A minibinder against a Helicobacter OB domain protein

A phenylalanine lies on a surface strand of the transport-associated OB type 1 domain-containing protein from Helicobacter. With a nearby proline it forms a small nonpolar patch, bordered by glutamates and small polar side chains. An 86-residue helical minibinder is modelled against this surface. Every structure and every verdict on binding here comes from computation, with no experimental measurement behind it.

Target sequence: MNQLIGEIVAIKEAEGIAFIKVQGEGFVLGVMTLRGGLGVGERVRASFKESDVMVAHKQSEKISARNKFLSPIFSITHNEVLARVKFEFCGGEISSLISYEACKELGIEVGEEFFWFVKSNEIILERLG

Starting binder sequence: NNLREEAKEQVKRYKEFIEERLKEYPSFSKGMNALIKVAEGRKFKSKQEVYDFFKENVIDIVNSTKGVSEEEKKEFLDEILGDLEQ

A model of the two together, with the target as the first chain:
């Protein structure tokens, strides 16, 4: 489970759907959720699964995800089926779980920068008090 | 809190060890620099946690770095793992 800390800086709500911007140290996340109760100024933890993180080559131009970041890879571990790819991101780490075949096809290398991205509706927010 | 301050200092020491070794082994710079940034942003509870984190990831980075001979990988690992034991 990937986790990032930030503060809510904007909320737009319509018909029970909220679009929330979370400002972290060096990044902004867009989060879409079906519930209210969160307010601007609140500190939150944004969580998302490793399996919901996709990876693309840095030369990919047409990725429509709201949460797309270019980050250096510092760890690749795999078996015959799966690969876990870890990125350094704003002093923390982000993990992606993809097929080993995709890892090989993308030419993923430690030390190189790749896009990672996650859909805004796959992010869960938790108030930090 | 004394243990957490000791851990922060250990991260600084390991960063210095790694940066010195990278002068002779620049092929590992990109991966090791990313690791150092992750470590600097992480709140470790003890020096043992710092050691475990660095040891595991240094081994992974070296083994995953392309374009480097097995001999150079072994040389770098032997040196840096020895540094981490200090």
């Amino acid at each position: 489970m990937n986790q990032l800390i930030g503060e809510i800086v904007a909320i737009k709500e319509a018909e029970g759907i909220a679009f929330i911007k979370v400002q972290g140290e060096g990044f902004v996340l867009g989060v879409m959720t079906l519930r209210g109760g969160l307010g601007v100024g609140e500190r939150v933890r944004a969580s998302f699964k490793e399996s919901d993180v996709m990876v693309a080559h840095k030369q990919s131009e047409k990725i429509s995800a709201r949460n797309k970041f270019l980050s250096p890879i510092f760890s690749i571990t795999h078996n015959e089926v799966l690969a876990r790819v870890k990125f350094e991101f704003c002093g923390g780490e982000i993990s992606s779980l993809i097929s080993y075949e995709a890892c090989k096809e993308l030419g993923i290398e430690v030390g190189e920068e790749f896009f990672w991205f996650v859909k805004s509706n796959e992010i869960i927010l938790e108030r930090l008090g | 809190n004394n243990l957490r301050e000791e851990a922060k200092e250990q991260v600084k020491r390991y960063k210095e060890f790694i940066e010195e070794r990278l002068k002779e082994y620049p092929s590992f710079s990109k991966g090791m620099n990313a690791l150092i940034k992750v470590a600097e942003g992480r709140k470790f509870k003890s020096k043992q946690e710092v050691y475990d984190f660095f040891k595991e990831n240094v081994i992974d980075i070296v083994n995953s770095t392309k374009g480097v001979s097995e001999e150079e990988k072994k040389e770098f690992l032997d040196e840096i793992l020895g540094d981490l034991e200090q």

In the starting model, the binder's second helix sets A34 against target P72, L35 and V38 against target F74, and K37 against target E88, while K30 forms a salt bridge with target E112. From the third helix, I61 and S64 rest on target V110, and K66 in the following loop meets target E109. Each mutant is made from, and compared with, the working design, meaning the best design so far.

The first mutant carries E9->R, reversing a charge in the binder's first helix where the glutamate has no lasting contact with the target. The prediction is that binding stays about the same. The arginine finds no partner on the target either, and the mutation is not kept.

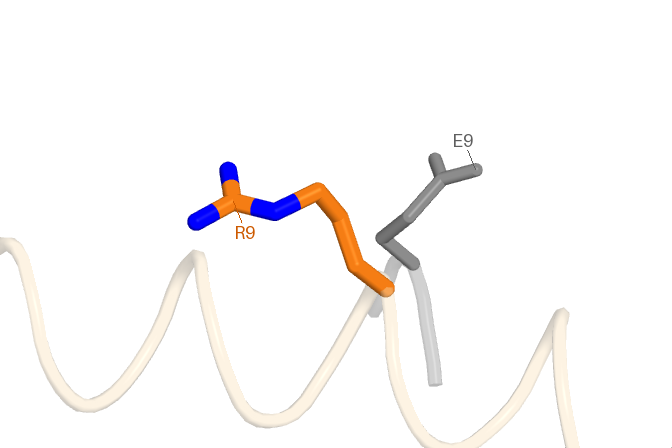
Binder mutation E9->R, with the old side chain gray and the new one orange; target residues, blue in close-ups, are too distant to be drawn here. In every panel, a dashed line is a polar contact in that particular model; the text goes by what most predictions agree on, which may be fewer bonds.

E75->A trims a glutamate in the binder's fourth helix that also makes no regular contact. It is likely neutral for binding. The alanine stays clear of the target too, and the working design is unchanged.

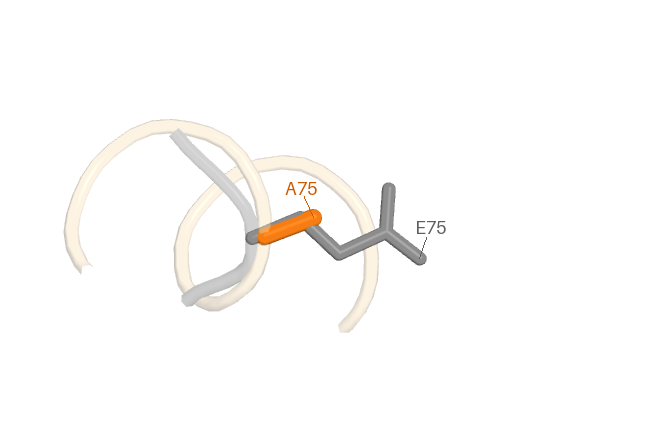
Binder mutation E75->A, with no target residue near enough to draw.

The next mutant combines L35->A, V38->M, F53->M and I61->F. Binder L35 and V38 share target F74, with V38 also reaching target E88 and E93; F53 grazes target E93, and I61 rests on target V110. Predicted association is strongly disfavored relative to the working design. No reliable bound arrangement emerges, and the mutant is dropped. All the replacements are nonpolar, which suggests that shape matters as well as hydrophobicity, though no single mutation can be blamed.

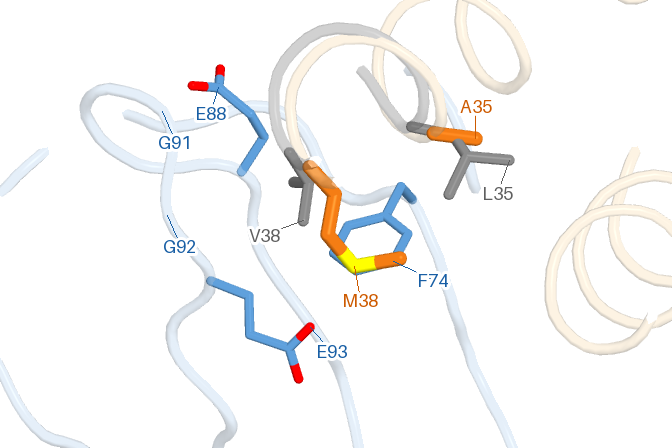
V38->M and L35->A laid onto the working design's pose, beside target F74, E88 and E93.

D60->E lengthens an acidic side chain in the binder's third helix that only brushes target S75 and T77. Computed binding is essentially unchanged. The glutamate does form a hydrogen bond to target S75, but such a bond may do little more than replace one to water. D60 stays.

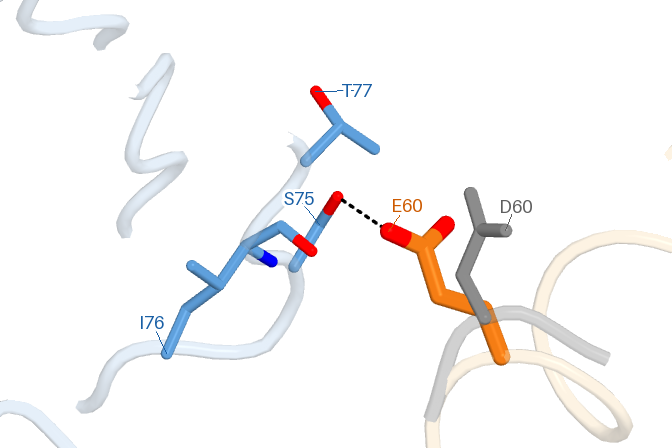
D60->E beside target S75, I76 and T77.

N57->Q extends a binder amide that lies at the fringe of target F74 and S75. The mutation is expected to be neutral for binding. Glutamine now leans on target F74, perhaps gaining only enough to pay for ordering a longer side chain, and it is not adopted.

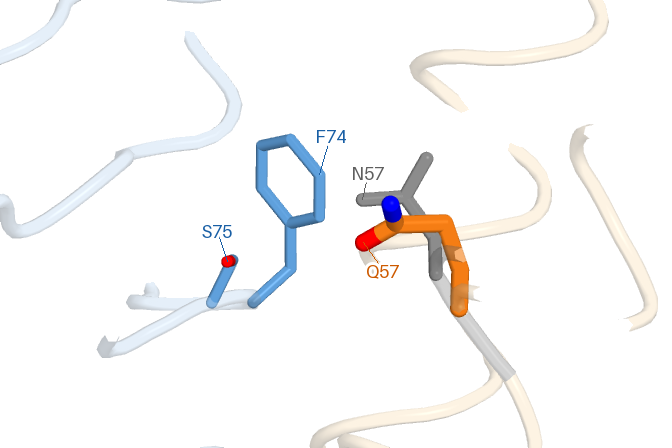
N57->Q beside target F74 and S75.

K30->R, V38->T, F53->I and S64->E arrive together. Binder K30 lies on target G111 and pairs with target E112, V38 covers target F74, E88 and E93, F53 skims target E93, and S64 meets target V110. Modelled association is far less favorable than for the working design. The binder cannot be placed with confidence, so contacts do not reveal which change is responsible. None is kept.

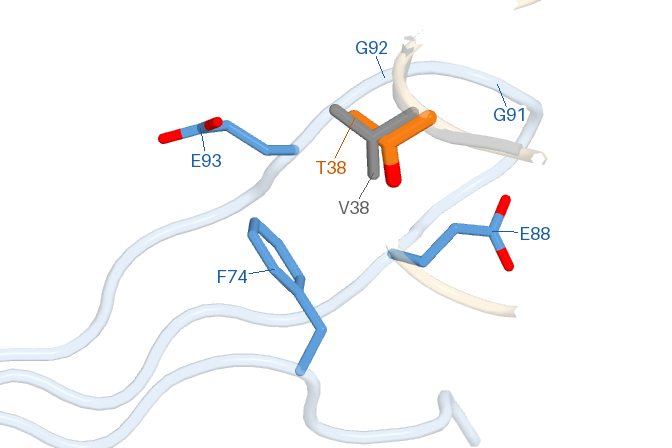
V38->T laid onto the working design's pose, with target F74, E88 and E93.

N57->L puts a nonpolar side chain of similar size in place of the binder amide near target F74 and S75. The prediction is reduced binding. The mutant has no well-defined position on the target and is set aside. Since glutamine is tolerated and leucine is not, this position seems to prefer a polar group, even beside an aromatic ring.

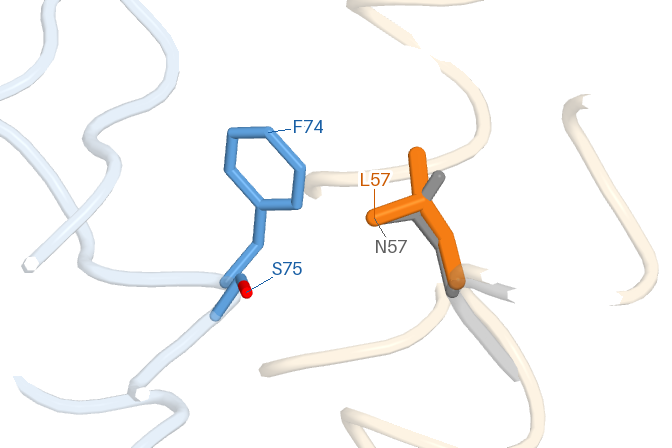
N57->L beside target F74 and S75.

Another mutant joins K30->Q, L35->H, R42->S and I61->V. Binder K30 engages target G111 and E112, L35 touches target F74, R42 just reaches target G91, and I61 sits on target V110. The set is likely very detrimental to binding. Its placement is uncertain, and it is discarded. Losing the salt bridge and making the contact with target F74 more polar are plausible causes, but neither is tested alone.

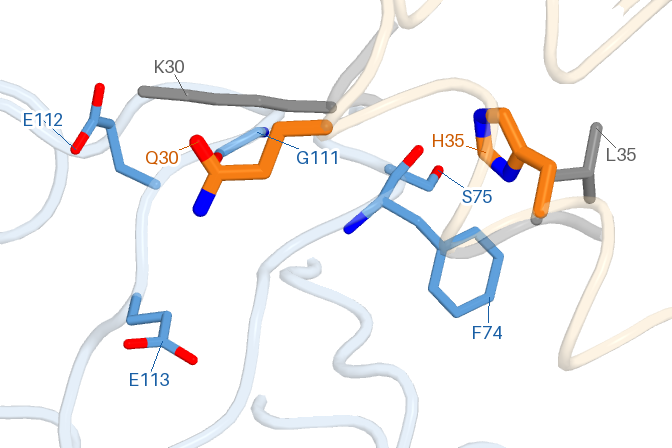
K30->Q and L35->H with target F74, G111 and E112.

A34->E, K37->P, R42->K and I61->M alter binder residues that meet target P72, E88, G91 (faintly) and V110, respectively. Association is predicted to be strongly disfavored. No dependable complex results, and the working design stands. Proline may disrupt the second helix and the new glutamate may be repelled by target E88, although the effects cannot be separated.

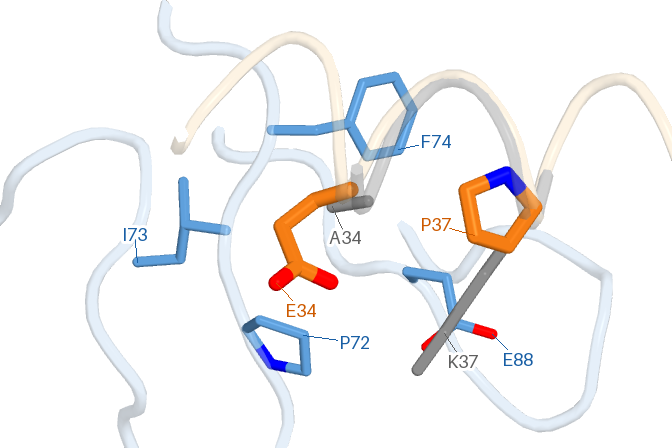
A34->E and K37->P with target P72, F74 and E88.

L35->R, K37->N, V38->N and F53->N replace binder side chains that between them touch target F74, E88 and E93. Computed binding falls sharply. The model settles on no convincing arrangement, and the mutant is dropped. Taken together, the changes probably remove much of the nonpolar surface that shields target F74 from water.

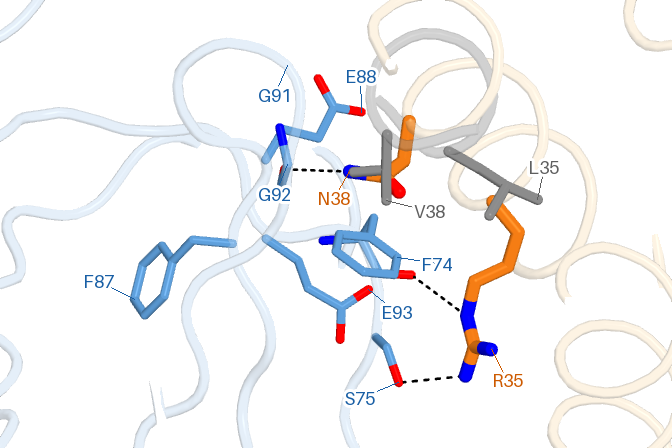
V38->N and L35->R with target F74, E88 and E93.

V38->T is now made alone, exchanging a methyl group for a hydroxyl where the binder's valine meets target F74, E88 and E93. It is likely detrimental to binding. The bound position again becomes uncertain, and valine is retained. Threonine has nearly the same shape as valine, so the loss points to polarity: a hydroxyl here may give up water without finding a suitable partner.

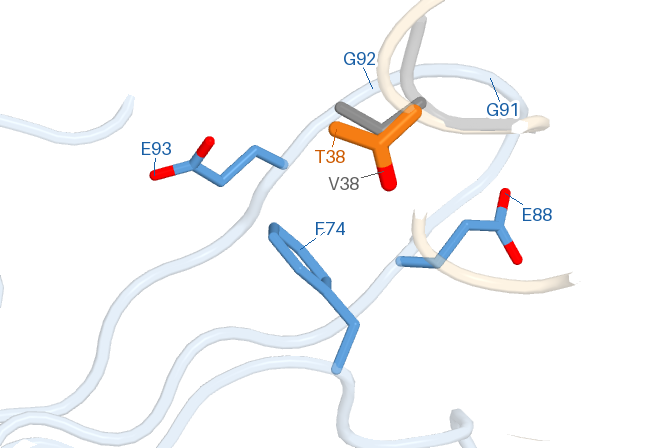
V38->T among target F74, E88, G92 and E93.

A34->L enlarges a small residue of the binder's second helix that touches target P72. Predicted association is favored over the working design. Leucine keeps that contact and also reaches target F74 and E88, apparently filling space that alanine leaves open. The neighbors adjust as well: binder K37 gains a salt bridge with target E88, D60 settles against target T77, and I61 moves from target V110 to F74. This mutant becomes the working design.

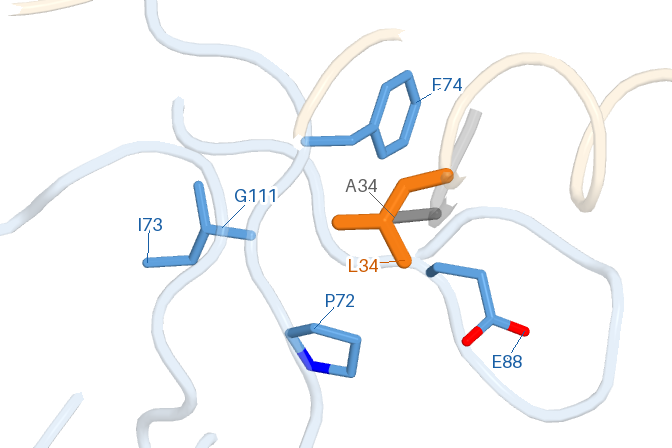
A34->L with target P72, F74 and E88.

K37->S shortens the binder lysine that now lies along target E88 and pairs with its charge. The prediction is weaker binding. Serine makes only glancing contact with target E88 and G91, so the cost probably reflects the lost salt bridge, the lost packing of the long side chain, or both. K37 stays.

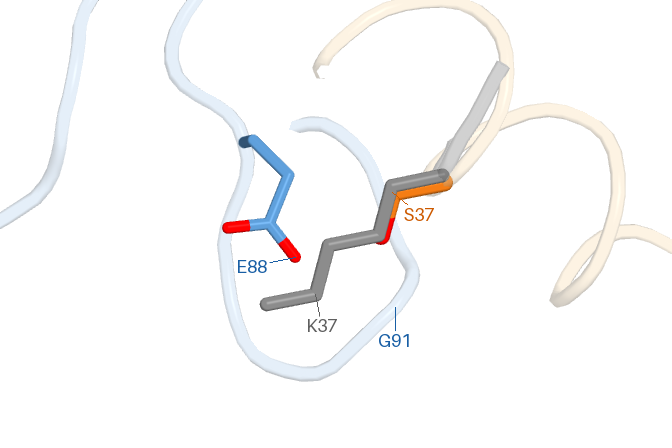
K37->S beside target E88 and G91.

I61->T places a smaller, hydroxyl-bearing residue where the binder's isoleucine rests on target F74. It is likely to be highly beneficial for binding. Threonine forms a hydrogen bond to the backbone of target F74. A strand can leave backbone groups available for pairing, and a short polar side chain may satisfy one with little loss of freedom. That would explain why threonine suits binder position 61 although it fares poorly at 38. T61 joins L34 in the working design.

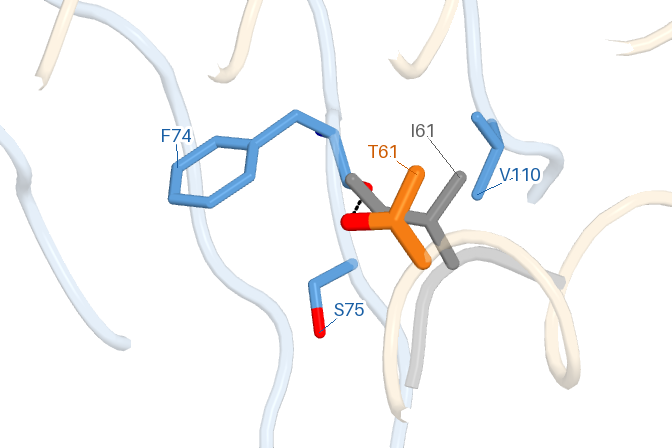
I61->T with target F74, S75 and V110.

The next mutant carries K30->P, V38->Q, Y51->F and N63->S. Binder K30 contacts target G111 and E112, and V38 now lies against target F74, E88 and G92, while binder Y51 and N63 have no persistent target contact. Modelled association is strongly disfavored. No trustworthy placement is found, and the set is rejected. A helical proline and another polar replacement for V38 are reasonable suspects, though neither is isolated.

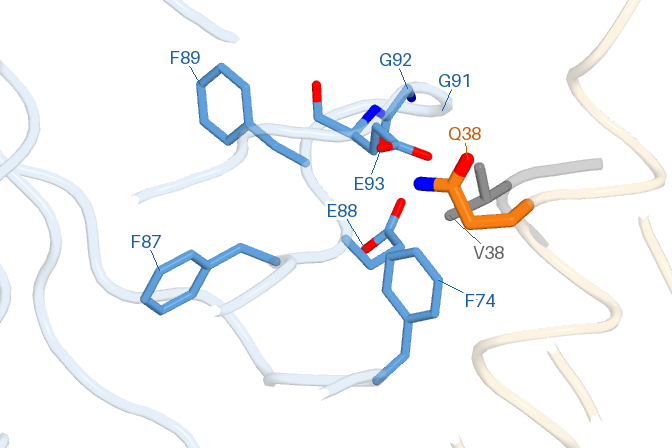
V38->Q among target F74, E88, G92 and E93.

E19->L, E24->K, F28->L and F53->Y are made together. Of these binder residues only F53 reaches the target, lightly touching its E93. The prediction is enhanced binding. Tyrosine forms a hydrogen bond to target E93, and binder V38 regains contact with that glutamate, while the other new residues make no steady contact. A phenolic hydroxyl is a good donor to a carboxylate and offers the most visible explanation, but the other mutations could act through the binder's fold. All four are carried forward.

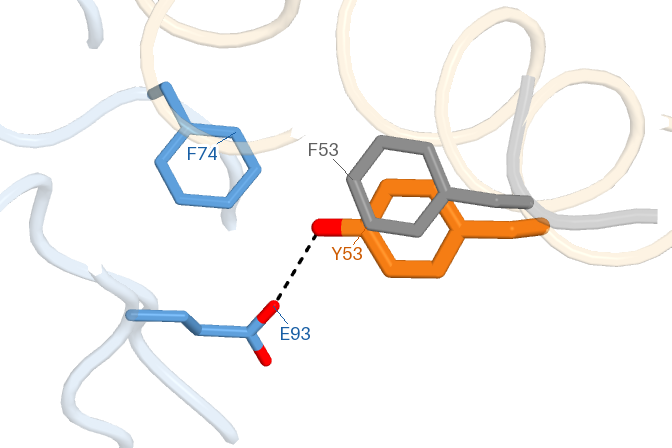
F53->Y beside target F74 and E93.

K66->Q removes the charge from the binder loop residue lying against target E109. It is likely neutral for binding. Glutamine keeps the same contact, suggesting that the charge contributes little here, and the mutation is not taken up.

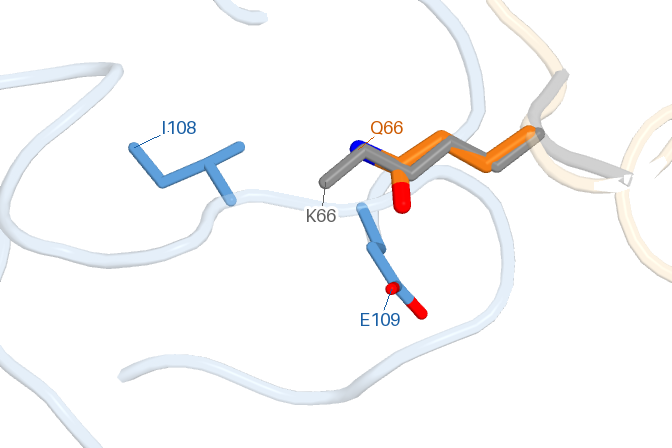
K66->Q beside target I108 and E109.

The best design overall carries E19->L, E24->K, F28->L, A34->L, F53->Y and I61->T. It is predicted to bind far better than the starting design, and its interface is modelled with confidence.

Final binder sequence: NNLREEAKEQVKRYKEFILERLKKYPSLSKGMNLLIKVAEGRKFKSKQEVYDYFKENVIDTVNSTKGVSEEEKKEFLDEILGDLEQ

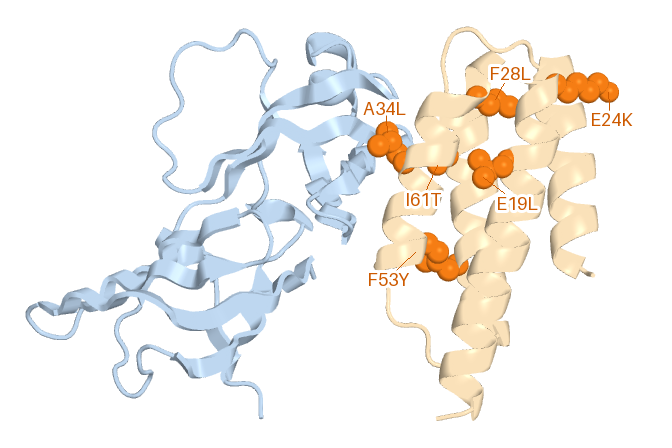
The final complex, with the target pale blue, the binder pale orange and the side chains that differ from the start as orange spheres.

The predictions favor a binder that covers target F74 and P72 with nonpolar side chains: leucine at binder positions 34 and 35 and valine at 38, although L35 is never varied alone. Around this center they favor polar groups with definite partners, above all threonine at 61 for the backbone of target F74, then lysine at 37 for target E88 and probably tyrosine at 53 for target E93. Binder position 57 suits an amide, and in the final model N57 forms a hydrogen bond to target K86. Binder K30 pairs with target E112 and S64 bonds to the backbone of target I76, though their separate worth is untested.

The predictions disfavor a polar residue at binder position 38, leucine at 57 and a short side chain at 37. They also go against replacing several central contacts at once, including sets that put proline in the second helix.